# A nanobody against a STAS/SEC14 domain protein

The starting design is a 112-residue nanobody that takes up no dependable position on its target, a STAS/SEC14 domain-containing protein from Bacteroidota.

Target sequence: MTQALEHHLSLSFGEITVYNDYVYTIMNEGITVQPNFNDILLAVAEIYYSDREFVYITHRINSYSIDPIIYLETSKIKNLKGFIAVCPNKSLIESFRVEKLFFNKPFAVYQTLDEALKYKEKLLSGEH

Starting nanobody: EVQLVESGGGLVQAGGSLRLSCVASGITLDNKFLAWYRQPPGNERDWVATIAEEKTAYADSVKGRFTVSRDNAKNTLYLQMNSLEPEDTATYYCWDLTDDIWGQGTLVTVSS

Modelled complex:
């Protein structure tokens, strides 16, 4: 499934790609996601998604750390419908168990981007 | 040498206005994801506003009072702050998010 690319941002901690109905991130190897990431994501939501709903997809190609409490603030973003992690490494999927507890909206993990994109469509259509 | 230098801070009475400037050297601000943050005394650094291309976003606490803008010819990021209140007292920082470069900050004090 092909989505139109609207914007691409290369940042010190990773990459953010803005598509029409989802934001896609790849964090750099070895970083720790800081609490101000929520401010960045809120700014992206206000700038690019102010008139529509969107989904956050993160592709965990690299190893990085995140304090799960960050997800509490992330889930408060009004037009964000859900969070999807693409985690190709099966052995790491169990690690999302704790992260899911902090996110008060749909939180899914898949091994492939194609699966994530299919679930994104369900979230945006109102299906679960 | 790459630098972001903030200026325009100072003491102002509640209800007043200030315009902050952030001048870049060694890089261009054109096409950058740029932000203003502030750190109130004794508190964490808070997001204030972001500008990306022609679009802007604001924290709820400053919407309608603050305006972020960019002048590419002068390589400068601005923050126009109107209707200032004591709660706006903070050190204000500019951040080039694209290049991950921070300024050193400029102090704004709002007296009642």
């Amino acid at each position: 499934m092909t989505q139109a690319l609207e914007h691409h941002l290369s940042l010190s901690f990773g990459e953010i790609t803005v598509y029409n109905d989802y934001v896609y991130t790849i964090m750099n190897e070895g970083i720790t996601v800081q609490p101000n990431f929520n401010d960045i994501l809120l700014a992206v939501a206000e700038i690019y998604y102010s008139d529509r709903e969107f989904v956050y997809i993160t592709h965990r190609i690299n190893s990085y750390s995140i304090d799960p409490i960050i997800y509490l603030e992330t889930s408060k973003i009004k037009n964000l419908k859900g969070f999807i992690a693409v985690c190709p490494n099966k052995s790491l999927i169990e690690s999302f168990r704790v992260e899911k507890l902090f996110f008060n909206k749909p939180f899914a993990v898949y091994q492939t981007l194609d699966e994530a994109l299919k679930y994104k469509e369900k979230l945006l259509s109102g299906e679960h | 040498e790459v630098q972001l230098v903030e200026s325009g801070g100072g003491l102002v009475q509640a209800g007043g206005s200030l315009r902050l400037s952030c001048v870049a050297s060694g890089i261009t601000l054109d096409n950058k994801f740029l932000a203003w943050y502030r750190q109130p005394p004794g508190n964490e650094r808070d997001w204030v506003a972001t500008i990306a291309e022609e679009k802007t976003a604001y924290a709820d606490s400053v919407k309608g009072r603050f305006t972020v803008s960019r002048d590419n010819a002068k390589n400068t990021l601005y923050l126009q702050m109107n209707s200032l209140e004591p709660e706006d007292t903070a050190t204000y920082y500019c951040w080039d998010l694209t290049d991950d470069i921070w300024g050193q900050g400029t102090l704004v004090t709002v007296s009642s």

All structures and binding effects described here are computed, and none has been measured. Residues are numbered sequentially along each chain, without an antibody numbering scheme. Every mutation is in the binder, and each variant is made from and compared with the incumbent, the best design so far.

## The CDR2 and CDR3 loops

What does A52L do in CDR2?

Predicted affinity rises sharply, and the variant becomes the incumbent. The nanobody now has a defined pose, with its L52 resting against target L9 and Y48. Leucine probably reaches a hydrophobic patch between strand and helix that alanine is too short to cover.

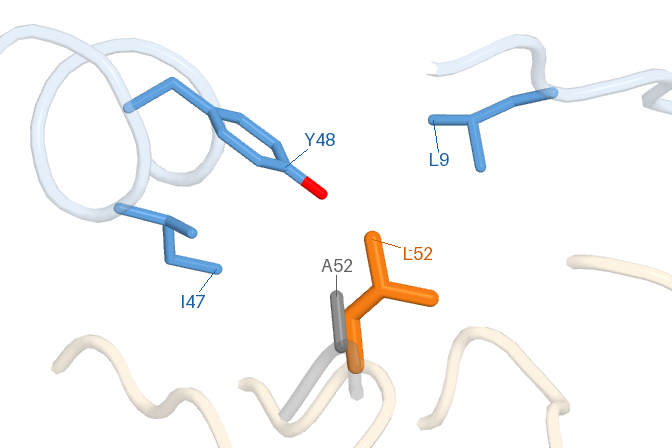
A52L is shown with the old side chain in gray, the new one in orange, and target L9, I47 and Y48 in blue. Only one of the repeated predictions is pictured each time, with dashes for its possible hydrogen bonds; some don't hold up in repeat predictions, and the text doesn't count them.

How does T56S + L97Y + D100L fare across the two loops?

Predicted affinity falls steeply. In the incumbent, binder T56 grazes target I47, binder L97 lies against target I40, and binder D100 hydrogen-bonds to target S12. The variant has no reliable pose. Tyrosine may be too bulky, and a leucine side chain cannot make aspartate's hydrogen bond, but neither effect is isolated.

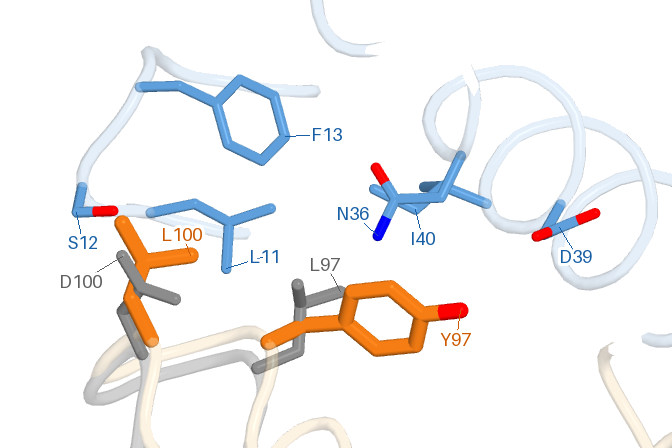
L97Y and D100L appear among target L11, S12, N36 and I40.

What follows from L52V + A57V + D100S?

The result is a fall in predicted affinity. Binder V52 only brushes target L9, I47 and Y48, while binder V57 keeps alanine's contacts with target A43, E46 and I47. Binder S100 loses the hydrogen bond to target S12, although binder T98 gains a backbone bond there, and framework W47 leaves target A43. Looser packing overall may be responsible.

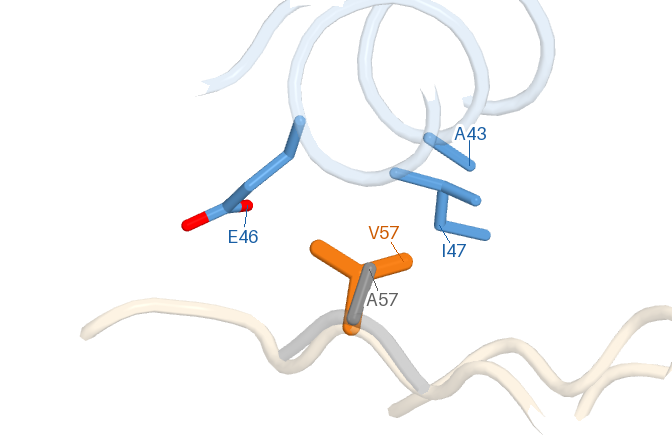
A57V is drawn beside target A43, E46 and I47.

## CDR2 along the target helix

What happens with A57Y alone?

Predicted affinity falls a long way. Binder A57 fits against target A43, E46 and I47, whereas tyrosine meets only E46. Framework W47 loses target L42 and A43, and the salt bridge from binder K63 to target E46 breaks. Although binder F33 gains contact with target A43, the large ring seems to prop the framework away from the helix.

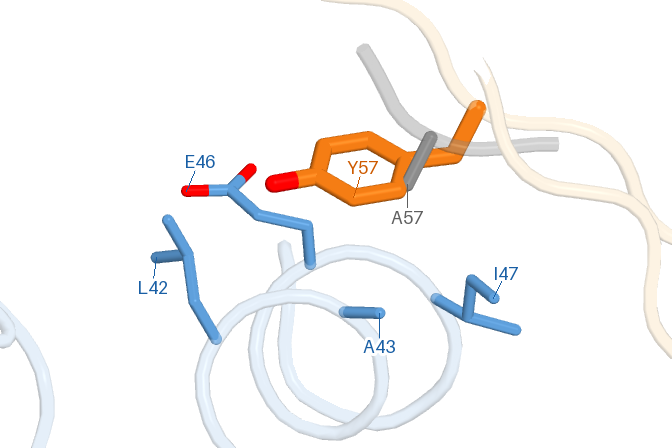
A57Y is seen with target L42, A43, E46 and I47.

How does the design respond to K55M?

Its predicted affinity falls. Methionine lies against target I47 and Y48 just as lysine does, and the one contact lost is the hydrogen bond from binder D100, in another loop, to target S12. The mutation removes a positive charge, but the local contacts do not explain the decline.

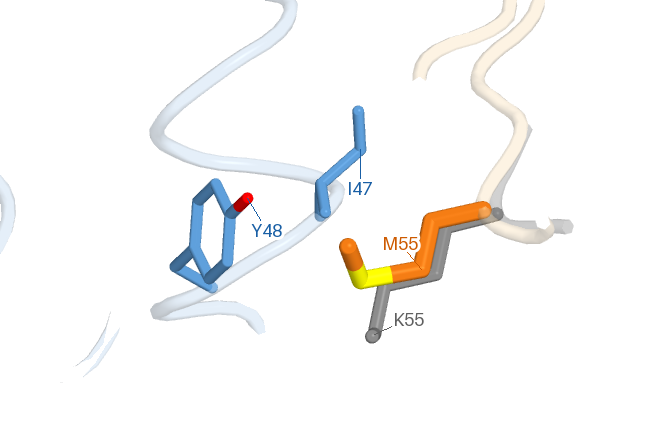
K55M is shown next to target I47 and Y48.

What is the effect of T50N + Y58F + D100S?

This variant lowers predicted affinity. Binder N50 adds target I47 to threonine's contact with A43, binder F58 gives up a faint touch on target E46, and binder S100 grazes target N36 in place of bonding to S12. Binder F33 moves from target I40 to A43 and I47, and framework Y37 loses its hydrogen bond to target D39. The new packing apparently fails to repay the lost bonds.

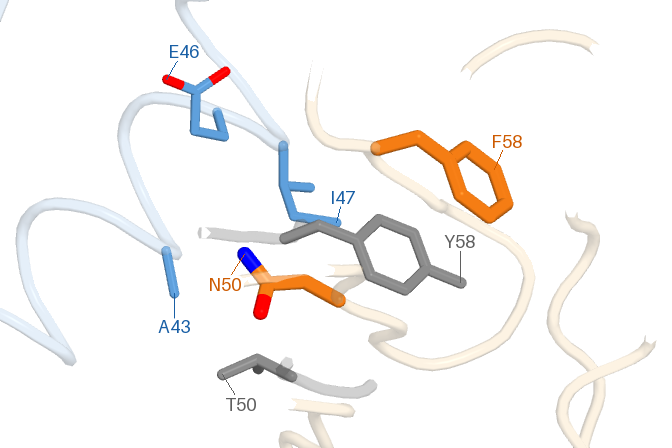
T50N and Y58F are pictured with target A43, E46 and I47.

## Where strand and helix meet

What comes of T50A + T56D + D100Y?

A large fall in predicted affinity follows, and the nanobody can no longer be placed with confidence. The mutations shorten a side chain resting on target A43, put a charge near hydrophobic target I47, and replace the hydrogen-bond partner of target S12 with a bulky ring. Any of these could contribute.

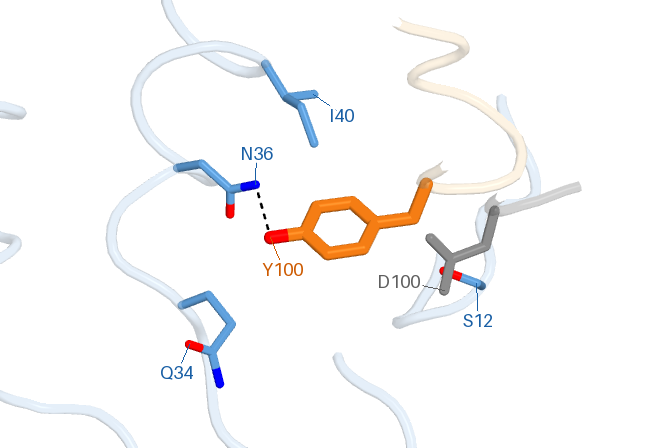
D100Y is drawn with target S12, Q34, N36 and I40.

How does W95Y + T98V play out in CDR3?

Predicted affinity falls. Binder W95 sits against target N36, which the smaller tyrosine hardly reaches. Binder V98 settles on target L11, where threonine only skims the strand. However, the hydrogen bonds from binder Y37 and D100 to target D39 and S12 disappear, as does the contact of binder W47 with target A43, and these losses may outweigh the gain.

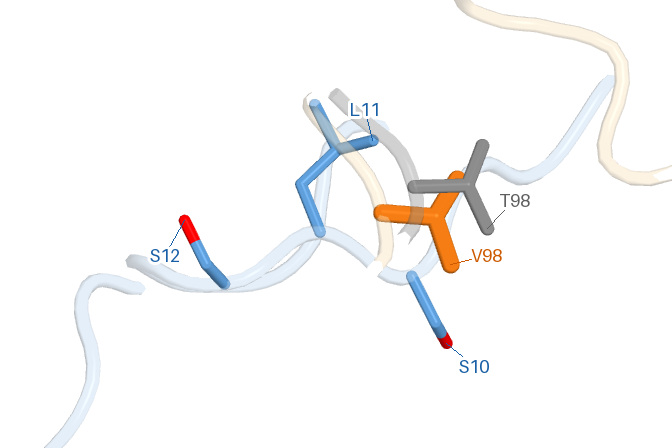
T98V appears beside target S10, L11 and S12.

What does L52S do in CDR2?

It brings a steep fall in predicted affinity. With serine replacing the leucine that covers target L9 and Y48, no dependable pose remains. This echoes the starting alanine and suggests that a very small side chain supplies too little surface here.

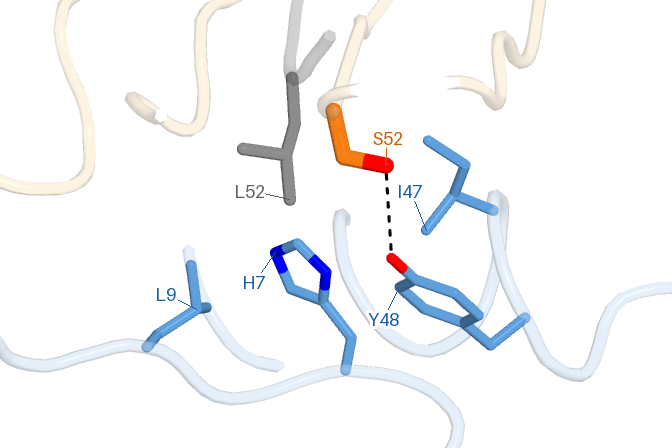
L52S is shown among target H7, L9, I47 and Y48.

## CDR3 and CDR1 around target I40

Where does W95S + L97I lead?

Predicted affinity rises, and both mutations join A52L in the incumbent. Binder I97 keeps leucine's contact with target I40, while binder S95 loses target N36 and binder D100 lets go of target S12. These losses do not explain an improvement. Isoleucine, which branches closer to the backbone, may suit the loop better, but it is not tested alone.

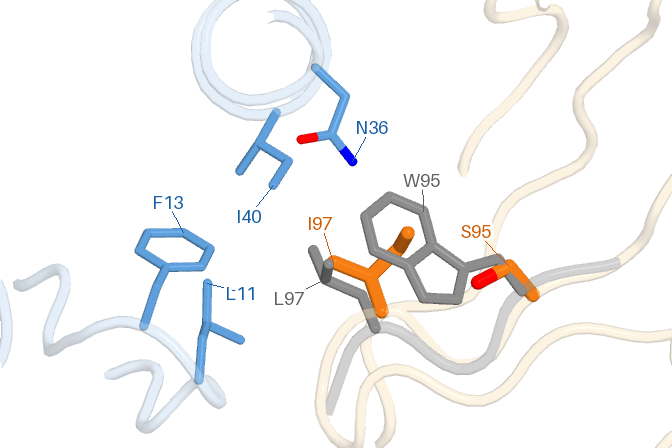
L97I and W95S are seen with target L11, F13, N36 and I40.

What does F33M + Y58N + S95W bring?

Predicted affinity rises, making this variant the incumbent. In CDR1, M33 keeps target I40 but gives up phenylalanine's contact with target L9. Binder N58 lightly touches target E46, the restored binder W95 returns to target N36, and binder I97 now reaches target L11 as well. Flexible methionine might let its neighbours settle more closely, though the gain belongs to the three mutations together.

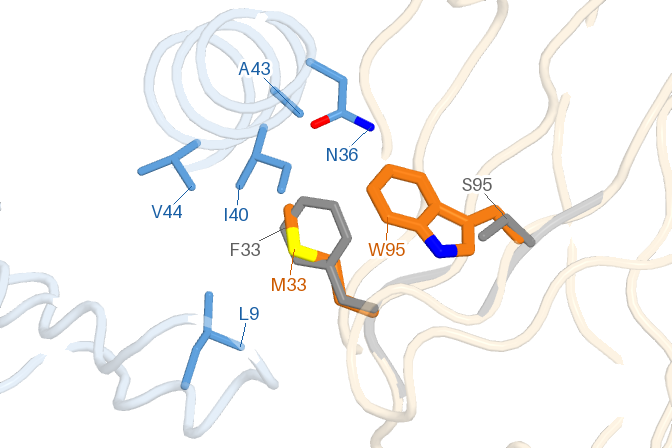
F33M and S95W are drawn with target L9, N36, I40, A43 and V44.

How does M33F + E53G + T98N compare?

Here predicted affinity falls. Binder F33 touches target L9 and V44 in addition to I40, and binder N98 rests on target L11. In CDR2, however, glycine removes the hydrogen bond and packing that E53 offers target H7. That loss is a plausible cause, and the added contacts elsewhere are no guarantee of a better design.

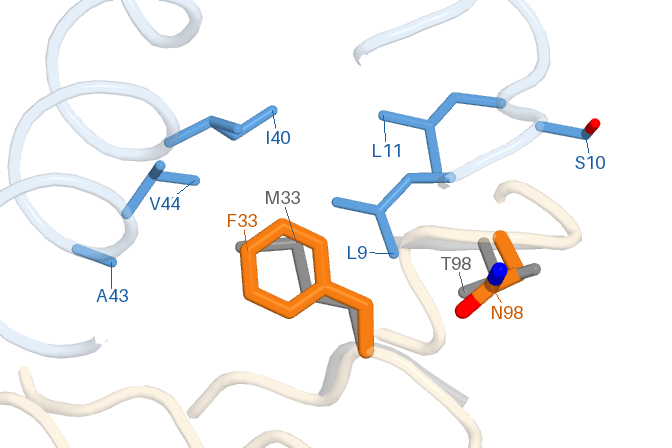
M33F and T98N appear with target L9, L11, I40 and V44.

What results from L52G + I97K + T98F?

Predicted affinity falls heavily, and the pose becomes uncertain. In the incumbent, binder L52 covers target H7, L9 and Y48, and binder I97 spans target L11 and I40. The variant deletes the first side chain, puts a charge in place of the second and adds a ring next door, so it probably disturbs two hydrophobic patches at once.

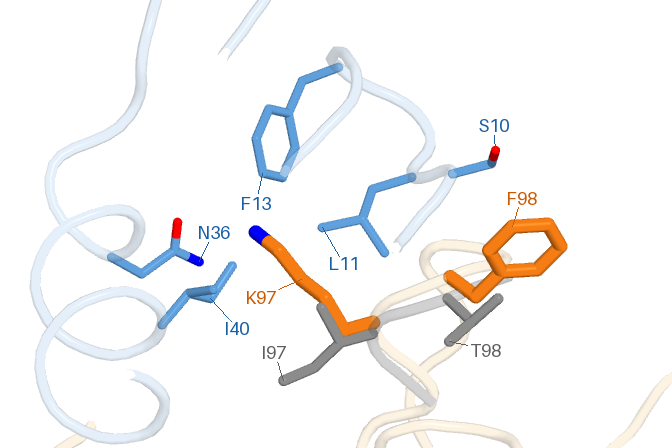
I97K and T98F, laid onto the earlier design's pose, are shown with target S10, L11, F13, N36 and I40.

## CDR2 beside target H7, I47 and Y48

What happens with L52Q?

Predicted affinity stays about the same, and the incumbent keeps leucine. Of leucine's three target partners, glutamine retains only L9. Binder E53 stops packing against target H7, while binder T98 gains a backbone hydrogen bond to target S12. Glutamine's two methylene groups may stand in for part of leucine's nonpolar surface.

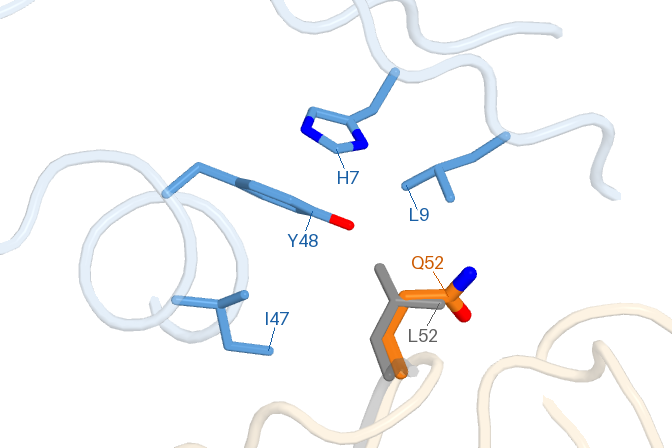
L52Q is pictured beside target H7, L9, I47 and Y48.

And what happens with L52N?

Predicted affinity falls sharply. Asparagine hydrogen-bonds to target H7 and Y48, but leucine's packing against them and L9 is gone. One methylene shorter than glutamine, it probably holds its polar amide where the site prefers carbon, and the new bonds may not repay the cost of shedding water.

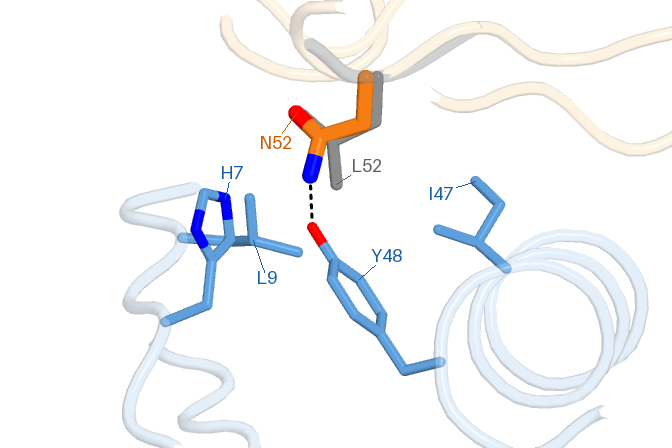
L52N is drawn among target H7, L9, I47 and Y48.

What difference does K55T make?

It lowers predicted affinity. Threonine keeps target I47 but loses Y48, and binder W47 and A57 lose target A43 and I47, respectively. Lysine's long chain seems useful for spanning this end of the helix. Since methionine spans it too and still fares worse, reach cannot be the whole explanation.

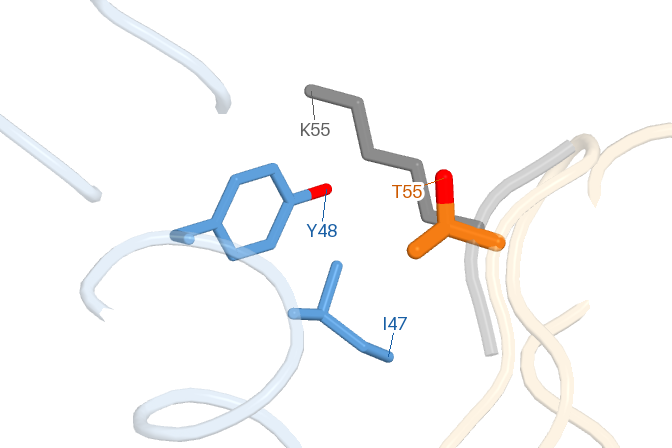
K55T is seen alongside target I47 and Y48.

How does K55I + T98I turn out?

The fall in predicted affinity is large. Binder I55 still meets target I47 and Y48, and binder I98 turns a glancing contact into packing against target L11 and I40. Yet the pose shifts, and framework Y37 and W47 both lose target D39, including the hydrogen bond from Y37. The new packing may come at the framework's expense.

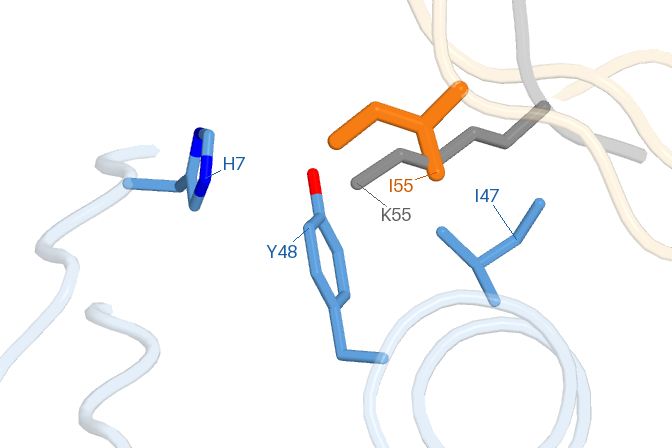
K55I is shown with target H7, I47 and Y48.

What does L52V do by itself?

Predicted affinity is essentially unchanged, so leucine stays. Valine contacts target H7 and I47 but leaves L9 and Y48. Binder M33 takes over target L9, and binder T98 forms a backbone hydrogen bond to target S12, which may compensate. Valine is thus tolerated in this background, and its part in the earlier triple mutation remains uncertain.

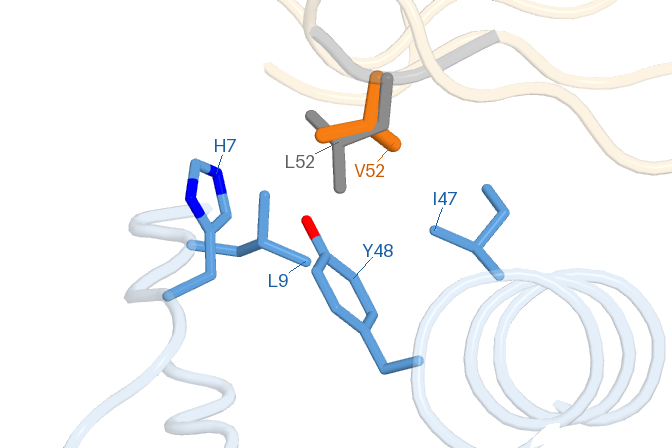
L52V appears next to target H7, L9, I47 and Y48.

What is the outcome of T50L + L52D + N58T?

Predicted affinity falls steeply. Binder L50 spreads from target A43 onto E46 and I47, binder D52 hydrogen-bonds to target H7 and Y48 but leaves L9, and binder T58 makes no lasting contact. Binder M33 slides from target I40 to L9 and V44, and framework Y37 loses target D39. A partly buried charge or crowding at the helix could each be to blame.

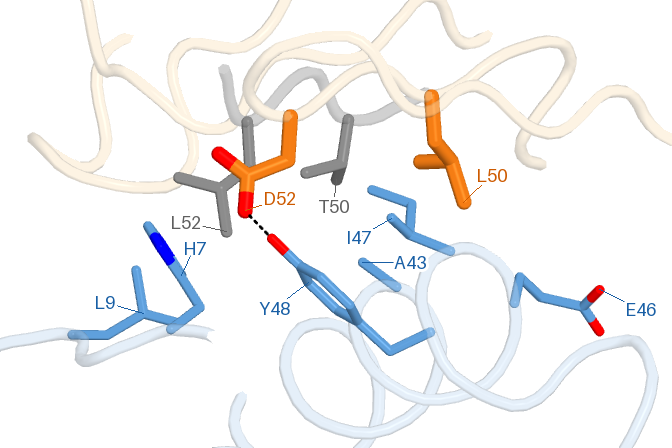
L52D and T50L are drawn with target H7, L9, A43, E46, I47 and Y48.

## The whole interface

The best design overall carries F33M + A52L + Y58N + L97I. It has a confidently modelled interface, and its predicted affinity is far above that of the start.

Final nanobody: EVQLVESGGGLVQAGGSLRLSCVASGITLDNKMLAWYRQPPGNERDWVATILEEKTANADSVKGRFTVSRDNAKNTLYLQMNSLEPEDTATYYCWDITDDIWGQGTLVTVSS

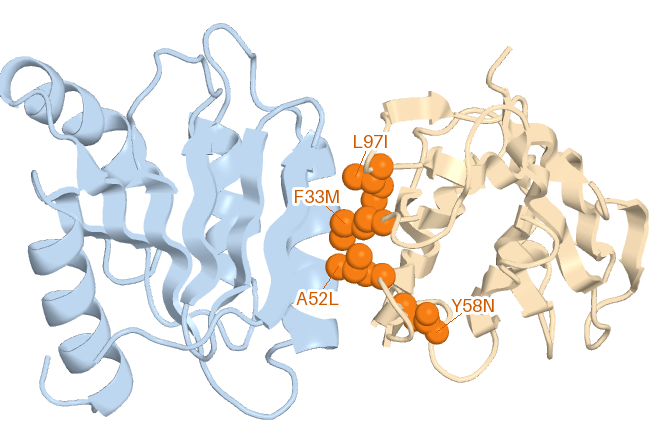
The final complex shows the target in pale blue and the binder in pale orange, with side chains that differ from the start as orange spheres.

The predictions favor a medium-sized, uncharged side chain with some nonpolar surface at binder position 52, facing target H7, L9 and Y48. Leucine serves, and valine and glutamine do about as well in the final background. Nearby, they favor binder E53 for its hydrogen bond to target H7, lysine at 55 across target I47 and Y48, and compact binder T50 and A57 against the helix.

Around target I40, the favored arrangement has hydrophobic binder M33 and I97, with binder W95 on target N36, although these positions are only ever changed in combinations. The framework contributes too: its Y37 hydrogen-bonds to target D39, its W47 covers target D39, L42 and A43, and its K63 forms a salt bridge with target E46.

The predictions disfavor alanine, serine or asparagine at binder position 52, a large ring at 57, and the tested replacements for K55. They also argue against adding local packing at the cost of framework contacts, since every variant seen to lose the bond between binder Y37 and target D39 has lower predicted affinity.